# Designing a nanobody against an HK97 gp10 family phage protein

The target is an HK97 gp10 family phage protein: MAGGSGRVRVDGLNKAVRALRKSGADMQDMSVLMHAIGMTVVLAARPEAPYLSGALQGTIRAGRGKTKAVVRAGSARVPYAGVEHYGWPAHNIPAHPFLTDALRSQQADIYDQLDRGLMAILAKNGLPD

The starting nanobody, numbered sequentially along its chain: EVQLVESGGGLVQAGESLRLSCAASGSISSFYLIGWYRQPPGKQREGVAAILRNGEIKYAESVKGRFAISKANAKNTVYLQMNSLRPEDTAVYYCKVETFDAEYWGQGTQVTVSS

Modelled complex:
């Protein structure tokens, strides 16, 4: 069986992470912001995920990384998340990229969260170098 | 690309004032930070004053009460009013802008304060 899980990573965050660190964000500040960005995608993805028993929706979760915002779907009990997300052409199962679509739909809100996060760190700390 | 041009530097005596200007090639209202940094002779560049996009103003402790930063968004210009100047304020003063993904610097203007 191809792919047990689906995942998406918010691209383009490397410069934001550098800016946050330059402005004095510690590891906890980074983790909180990355998780909040991931949760924005989670909340958008749940209504878009294929509804079978509701189990798939319950597996959609945000990671706890400090420099990356990653969202995943699937678990040992819900091994079909990858097939639903990426499709399986050999078995005539089309892709329904609910994580990717959710990320795309939330780009403006994600930039707004990054913006507010950077401003909060700058307001808290001294002049950046 | 943002271009920044500083002006207003010069030679003054201790206790006197100068006003620096920094003209930006584009709108300054959206920048995360616009402000002034300085490099004293033989030392590392250090922050002096900045305006954050939310309007909050930050100062280095050594200049609080003597320097005042302001901006005129319609003119895309930020100013640094420097009062009660001291010889230790002698430096090249740089205007800096931070955007989400880049920083831009002016070429600098010399301020020399004689005792």
């Amino acid at each position: 069986m191809a792919g047990g899980s689906g995942r998406v990573r918010v691209d383009g965050l490397n410069k934001a992470v550098r800016a946050l660190r330059k402005s004095g964000a510690d590891m906890q500040d980074m983790s909180v912001l990355m998780h909040a960005i991931g949760m924005t995608v989670v909340l958008a993805a749940r209504p878009e995920a294929p509804y079978l028993s509701g189990a798939l929706q319950g597996t959609i979760r945000a990671g706890r990384g400090k420099t990356k915002a990653v969202v995943r779907a699937g678990s040992a009990r819900v091994p079909y998340a990858g097939v639903e997300h990426y499709g399986w052409p050999a078995h005539n199962i089309p892709a329904h990229p609910f994580l990717t679509d959710a990320l795309r739909s939330q780009q403006a809100d994600i930039y707004d969260q990054l913006d507010r996060g950077l401003m909060a760190i700058l307001a808290k700390n001294g002049l950046p170098d | 690309e943002v271009q920044l041009v500083e002006s207003g530097g010069g030679l003054v005596q201790a206790g006197e004032s100068l006003r620096l200007s920094c003209a930006a090639s584009g709108s300054i209202s959206s920048f995360y930070l616009i402000g002034w940094y300085r490099q004293p002779p033989g030392k590392q560049r250090e922050g002096v004053a900045a305006i954050l996009r939310n309007g909050e103003i930050k100062y280095a402790e050594s200049v609080k009460g003597r320097f005042a930063i302001s901006k005129a968004n319609a003119k895309n210009t930020v100013y640094l009013q420097m009062n009660s100047l001291r010889p230790e304020d002698t430096a090249v003063y740089y205007c800096k802008v931070e955007t989400f993904d880049a920083e831009y610097w002016g070429q600098g203007t010399q301020v020399t304060v004689s005792s």

All structures and effects on binding here are computed predictions, best read as reasonable guesses rather than measurements.

## CDR2 and the target's last helix

The first round puts proline in place of the binder's Leu52, which rests against target Met119, Leu122 and Ala123. The mutation is predicted to lower affinity, so the starting design remains the current lead. No reliable complex emerges; proline probably removes useful hydrophobic surface and may distort the loop.

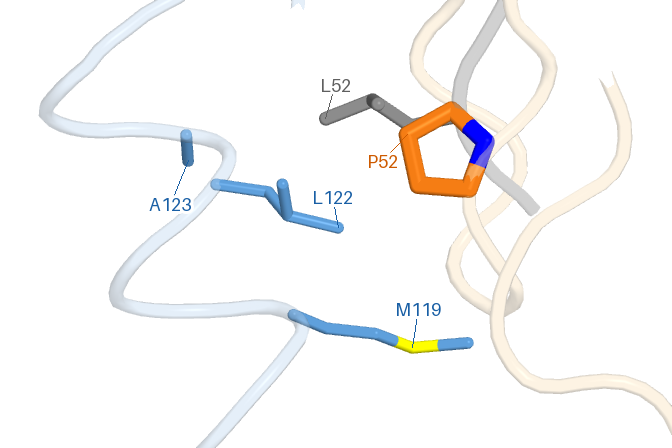
Proline in place of Leu52 beside target Met119, Leu122 and Ala123, with the old side chain gray, the new one orange and target residues blue. The close-ups each come from a single predicted structure, whose polar contacts are dashed; the discussion ignores those that don't recur across predictions.

Next comes aspartate in place of binder Glu56, which lies against target Ala123. Predicted engagement improves, and this variant becomes the current lead. Asp56 keeps the charge but only grazes Ala123, so the contacts leave the gain unexplained.

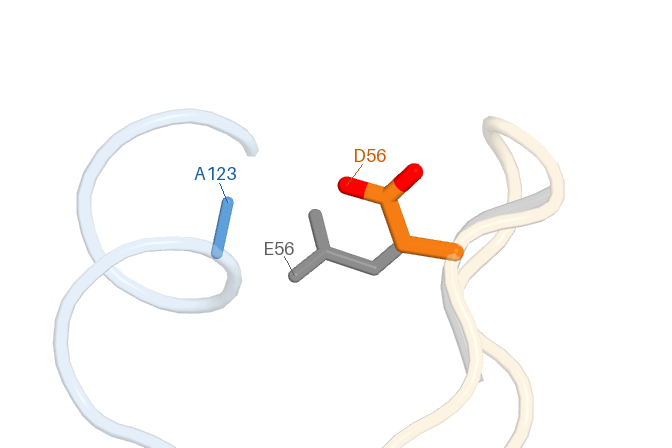
Aspartate in place of Glu56, with target Ala123.

## CDR3 and CDR1 along the helical face

This round puts leucine in place of binder Glu98, which in the current lead just brushes target Ser23, Leu122 and Pro128. Predicted binding goes up, and the mutation is carried forward. Leu98 settles against Leu122, although binder Leu52 and Lys58 lose their packing with target Ala123, and binder Asp101 its salt bridge to target Lys15. A hydrocarbon side chain probably suits this largely nonpolar patch better than a carboxylate.

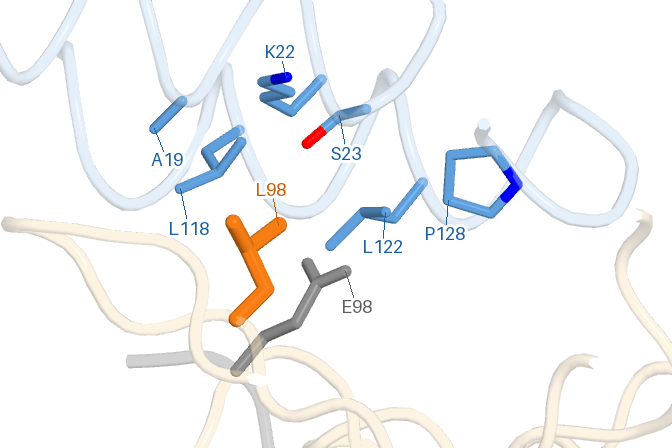
Leucine in place of Glu98, among target residues including Ser23, Leu122 and Pro128.

Then comes leucine in place of binder Tyr32, which hydrogen-bonds to target Asp115 and lies across Asp115, Leu118 and Met119. The variant is predicted to rank far below the current lead. Leu32 holds only Met119, and binder Glu103 loses its salt bridge to target Lys22. Leucine's inability to hydrogen-bond with Asp115 is a likely cause.

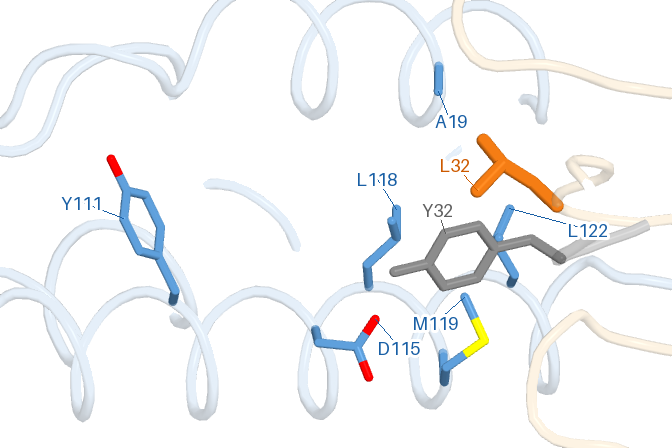
Leucine in place of Tyr32, near target Asp115, Leu118 and Met119.

Another round tries asparagine in place of the same Tyr32. The computed change is an increase in binding, making this the current lead. Asn32 hydrogen-bonds to both the side chain and backbone of target Asp115 while still meeting Leu118 and Met119, and binder Phe100 gains a backbone hydrogen bond with target Ala16. The compact amide seems to preserve the polar link while letting neighboring residues resettle.

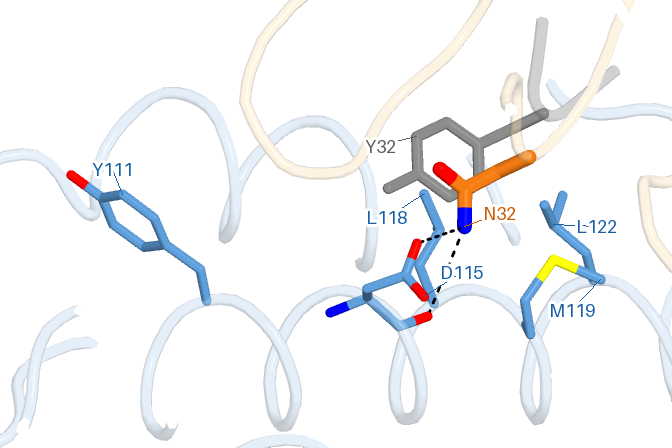
Asparagine in place of Tyr32, near target Asp115, Leu118 and Met119.

Next is glycine in place of binder Ala102, which has no lasting contact with the target. The predicted verdict is reduced binding, and alanine stays. Gly102 makes no steady contact either, while binder Leu98 slips off target Pro128 and other packing is gained. The contacts give no clear cause, though glycine may loosen CDR3.

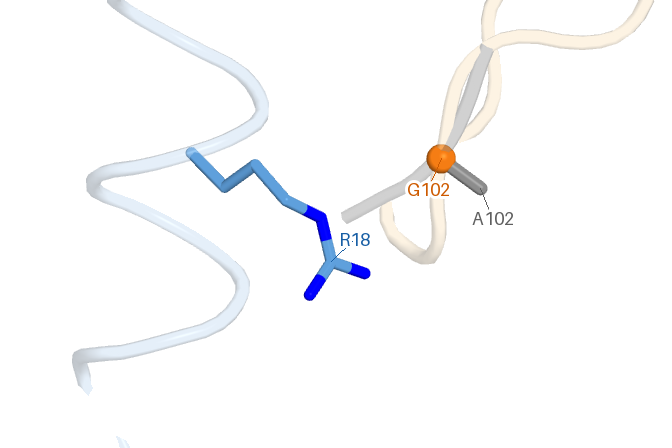
Glycine in place of Ala102, near target Arg18, with the old binder superposed on the new pose.

## Around target Leu122 and Leu127

This round tries phenylalanine in place of binder Leu52, now resting on target Leu122. The mutation is predicted to lower affinity sharply and is dropped. The complex cannot be placed with confidence, perhaps because the ring is too bulky. Together with the proline result, this suggests a site that needs leucine's shape as well as its hydrophobicity.

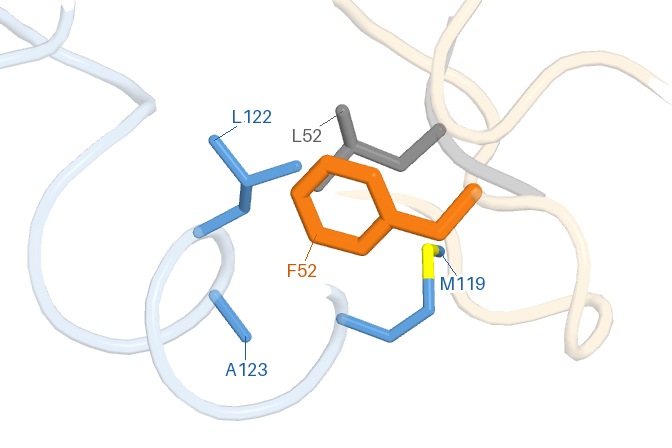
Phenylalanine in place of Leu52, near target Met119, Leu122 and Ala123.

Then comes aspartate in place of binder Leu98, which now sits against target Leu118 and Pro128. Predicted engagement falls far below that of the current lead. There is no dependable pose to inspect, but burying a charge among nonpolar groups should be costly, consistent with leucine's advantage over glutamate.

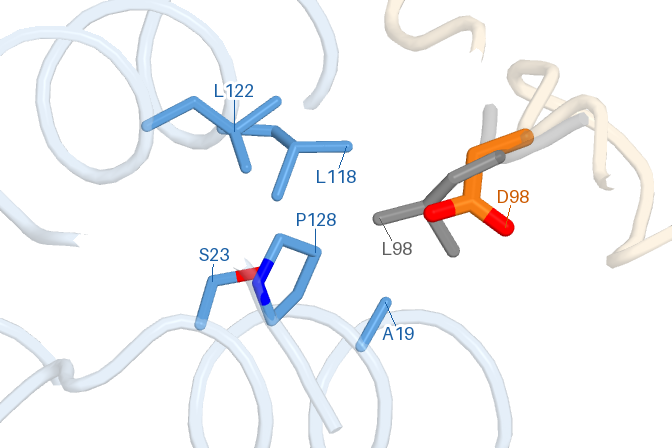
Aspartate in place of Leu98, superposed on the earlier design's pose near target Leu118, Leu122 and Pro128.

The next mutation is phenylalanine in place of binder Ala50, which makes only glancing contact with target Leu127. Predicted binding goes down steeply, so alanine remains. No convincing complex forms, possibly because the ring needs room that the target's tail occupies.

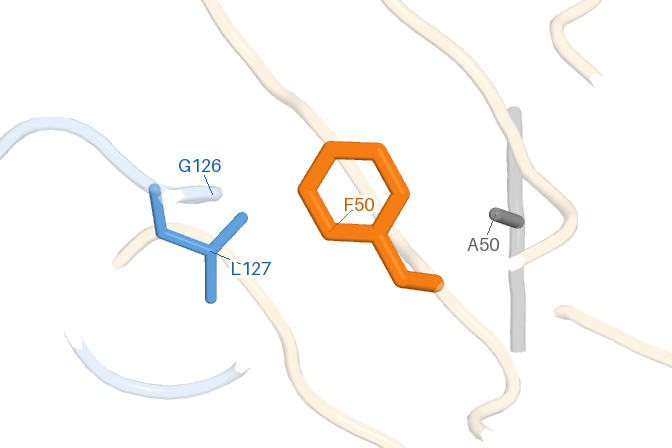
Phenylalanine in place of Ala50, beside target Gly126 and Leu127.

## CDR3 between the target's helices

This round puts isoleucine in place of binder Phe100, which touches target Tyr111, Leu114 and Asp115 and shares a backbone hydrogen bond with Ala16. The variant is predicted to rank above the current lead and replaces it. Ile100 keeps that bond and nestles among Ala16, Tyr111, Leu114 and Leu118, no longer pressing on Asp115. The smaller, branched side chain seems to fit this hydrophobic pocket better than a flat ring.

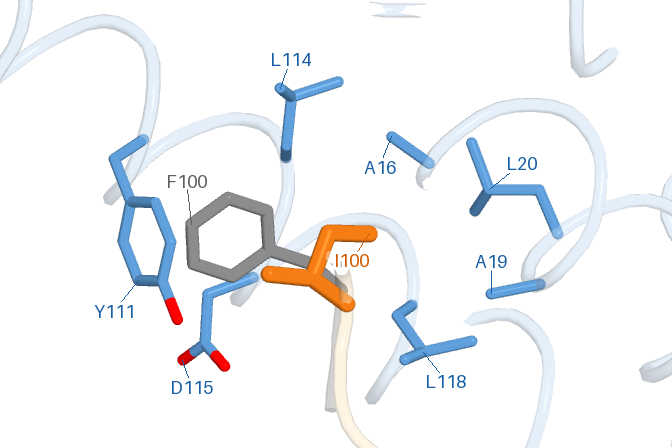
Isoleucine in place of Phe100, among target residues including Ala16, Tyr111, Leu114 and Leu118.

## CDR1 and the target's tail

Next is methionine in place of binder Leu33, which contacts target Leu122 and Pro128. The computed change in binding is essentially nil, and leucine is kept. Met33 retains only Pro128, suggesting that a similarly sized hydrophobic residue covering the proline is enough.

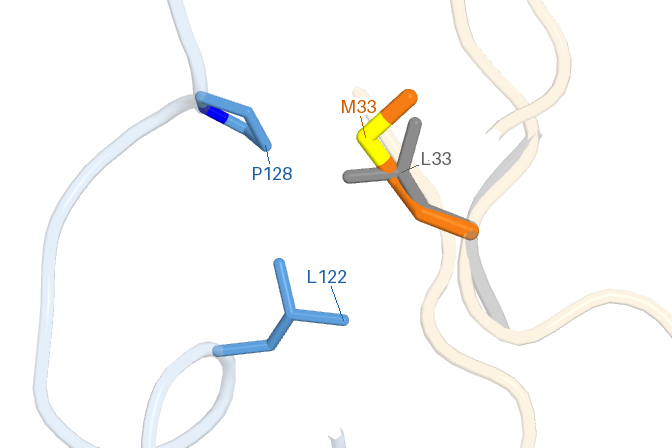
Methionine in place of Leu33, with target Leu122 and Pro128.

Another round tries glycine in place of the same Leu33. The predicted verdict is greatly reduced binding, leaving the current lead unchanged. Gly33 merely skims target Leu127. The tail picks up other contacts, but binder Lys58 loses Leu127 and its hydrogen bonds to the backbone of target Leu122 and Asn125. A side chain at position 33 probably helps hold the tail in position.

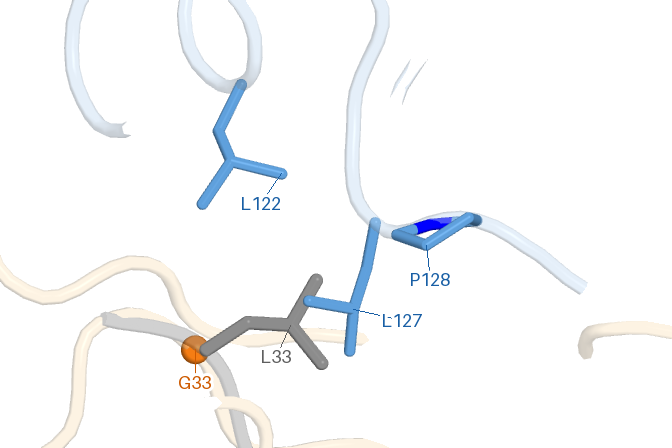
Glycine in place of Leu33, near target Leu122, Leu127 and Pro128.

## Around target Asp115 and Lys15

This round puts isoleucine in place of binder Asn32, which hydrogen-bonds to target Asp115 and touches Leu118 and Met119. The mutation is predicted to weaken affinity greatly and is set aside. Ile32 keeps both nonpolar contacts but loses the hydrogen bond, and binder Ile100 loses its hold on target Ala16. As with leucine, the missing polar link probably matters.

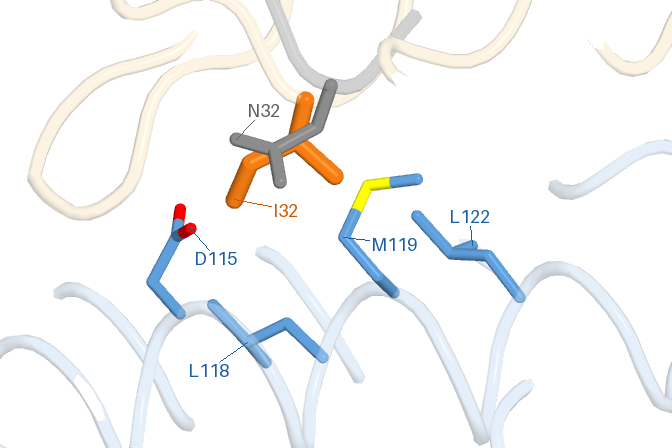
Isoleucine in place of Asn32, near target Asp115, Leu118 and Met119.

Then comes tryptophan in place of binder Asp101, which lies against target Lys15. Predicted engagement is comparable to that of the current lead, so aspartate stays. Trp101 spreads over target Ala16, Tyr111 and Leu114, and binder Ile100 reaches target Leu20. The contacts do not explain why this extra packing brings no clear gain.

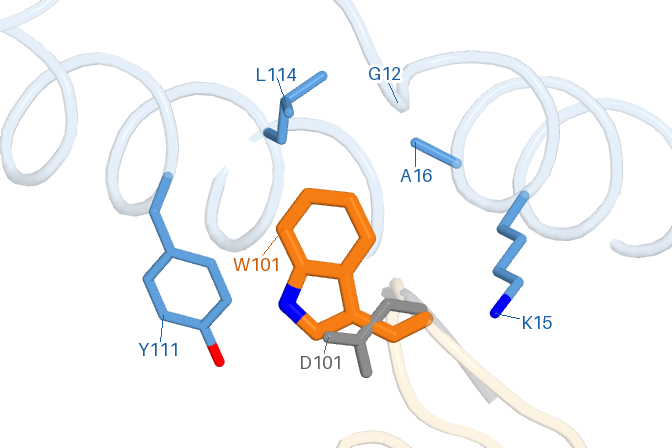
Tryptophan in place of Asp101, near target Lys15, Ala16, Tyr111 and Leu114.

Next is methionine in place of binder Asn32, the partner of target Asp115. Predicted binding goes down, and asparagine is retained. Met32 reaches target Leu118, Met119 and Leu122, but the hydrogen bond to Asp115 disappears, as does binder Ile100's bond to target Ala16. Broader hydrophobic contact apparently cannot make up for them.

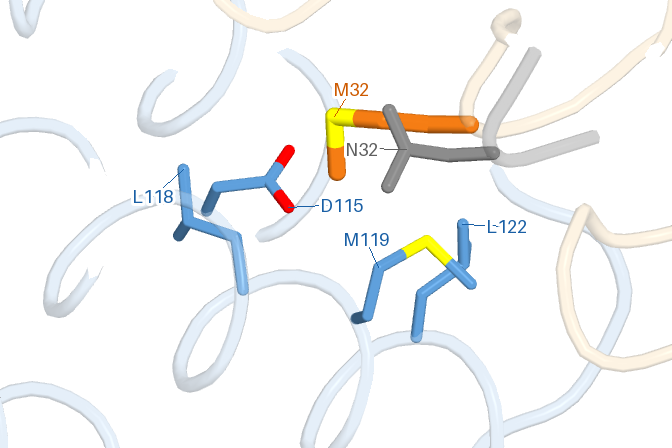
Methionine in place of Asn32, with target Asp115, Leu118, Met119 and Leu122.

## CDR2 beside the tail

This round tries glutamine in place of binder Ala50, which lightly touches target Leu127. The variant is predicted to rank below the current lead. Gln50 packs against Leu127, but binder Leu98 loses target Pro128. Like phenylalanine, the larger side chain may crowd the tail.

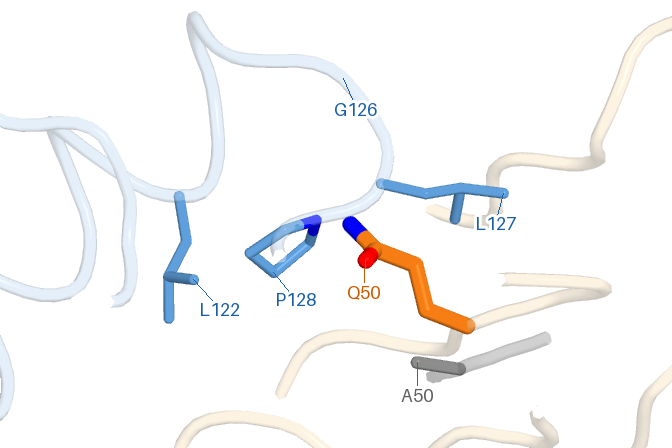
Glutamine in place of Ala50, near target Leu127 and Pro128.

## What this target wants

The best design overall carries asparagine in place of Tyr32, aspartate in place of Glu56, leucine in place of Glu98 and isoleucine in place of Phe100. It is predicted to bind far better than the starting nanobody, with moderate confidence in the modelled interface.

Its sequence is: EVQLVESGGGLVQAGESLRLSCAASGSISSFNLIGWYRQPPGKQREGVAAILRNGDIKYAESVKGRFAISKANAKNTVYLQMNSLRPEDTAVYYCKVLTIDAEYWGQGTQVTVSS

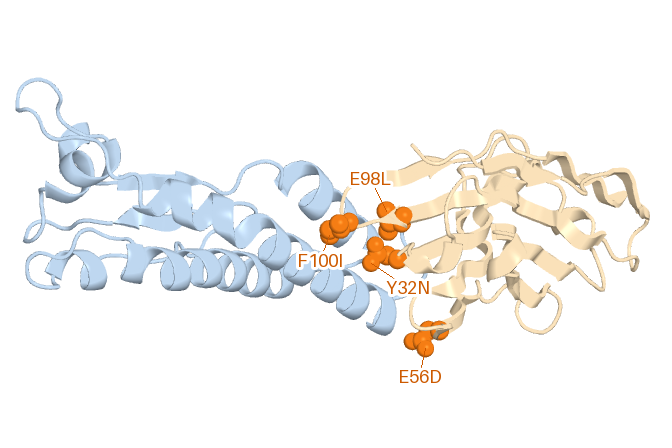
The final complex, with the target pale blue, the binder pale orange and side chains that differ from the start as orange spheres.

The predictions favor aliphatic side chains on the target's hydrophobic face: binder Ile100 among target Ala16, Tyr111, Leu114 and Leu118, Leu98 on Pro128, Leu52 on Leu122, and leucine or methionine at 33 covering Pro128. Binder position 32 does best with a compact hydrogen-bonding partner for target Asp115. Alanine is preferred at binder positions 50 and 102, aspartate outdoes glutamate at 56, and 101 tolerates aspartate or tryptophan.

Other modelled contacts were never tested by mutation. Binder Arg53 and Glu103 form salt bridges with target Asp115 and Lys22, while binder Tyr37, Lys58 and Lys96 hydrogen-bond to the backbone of the target's C-terminal stretch.

On the binder, the predictions argue against nonpolar residues at 32, acidic ones at 98, added bulk at 50, proline or phenylalanine at 52, and glycine at 33 or 102.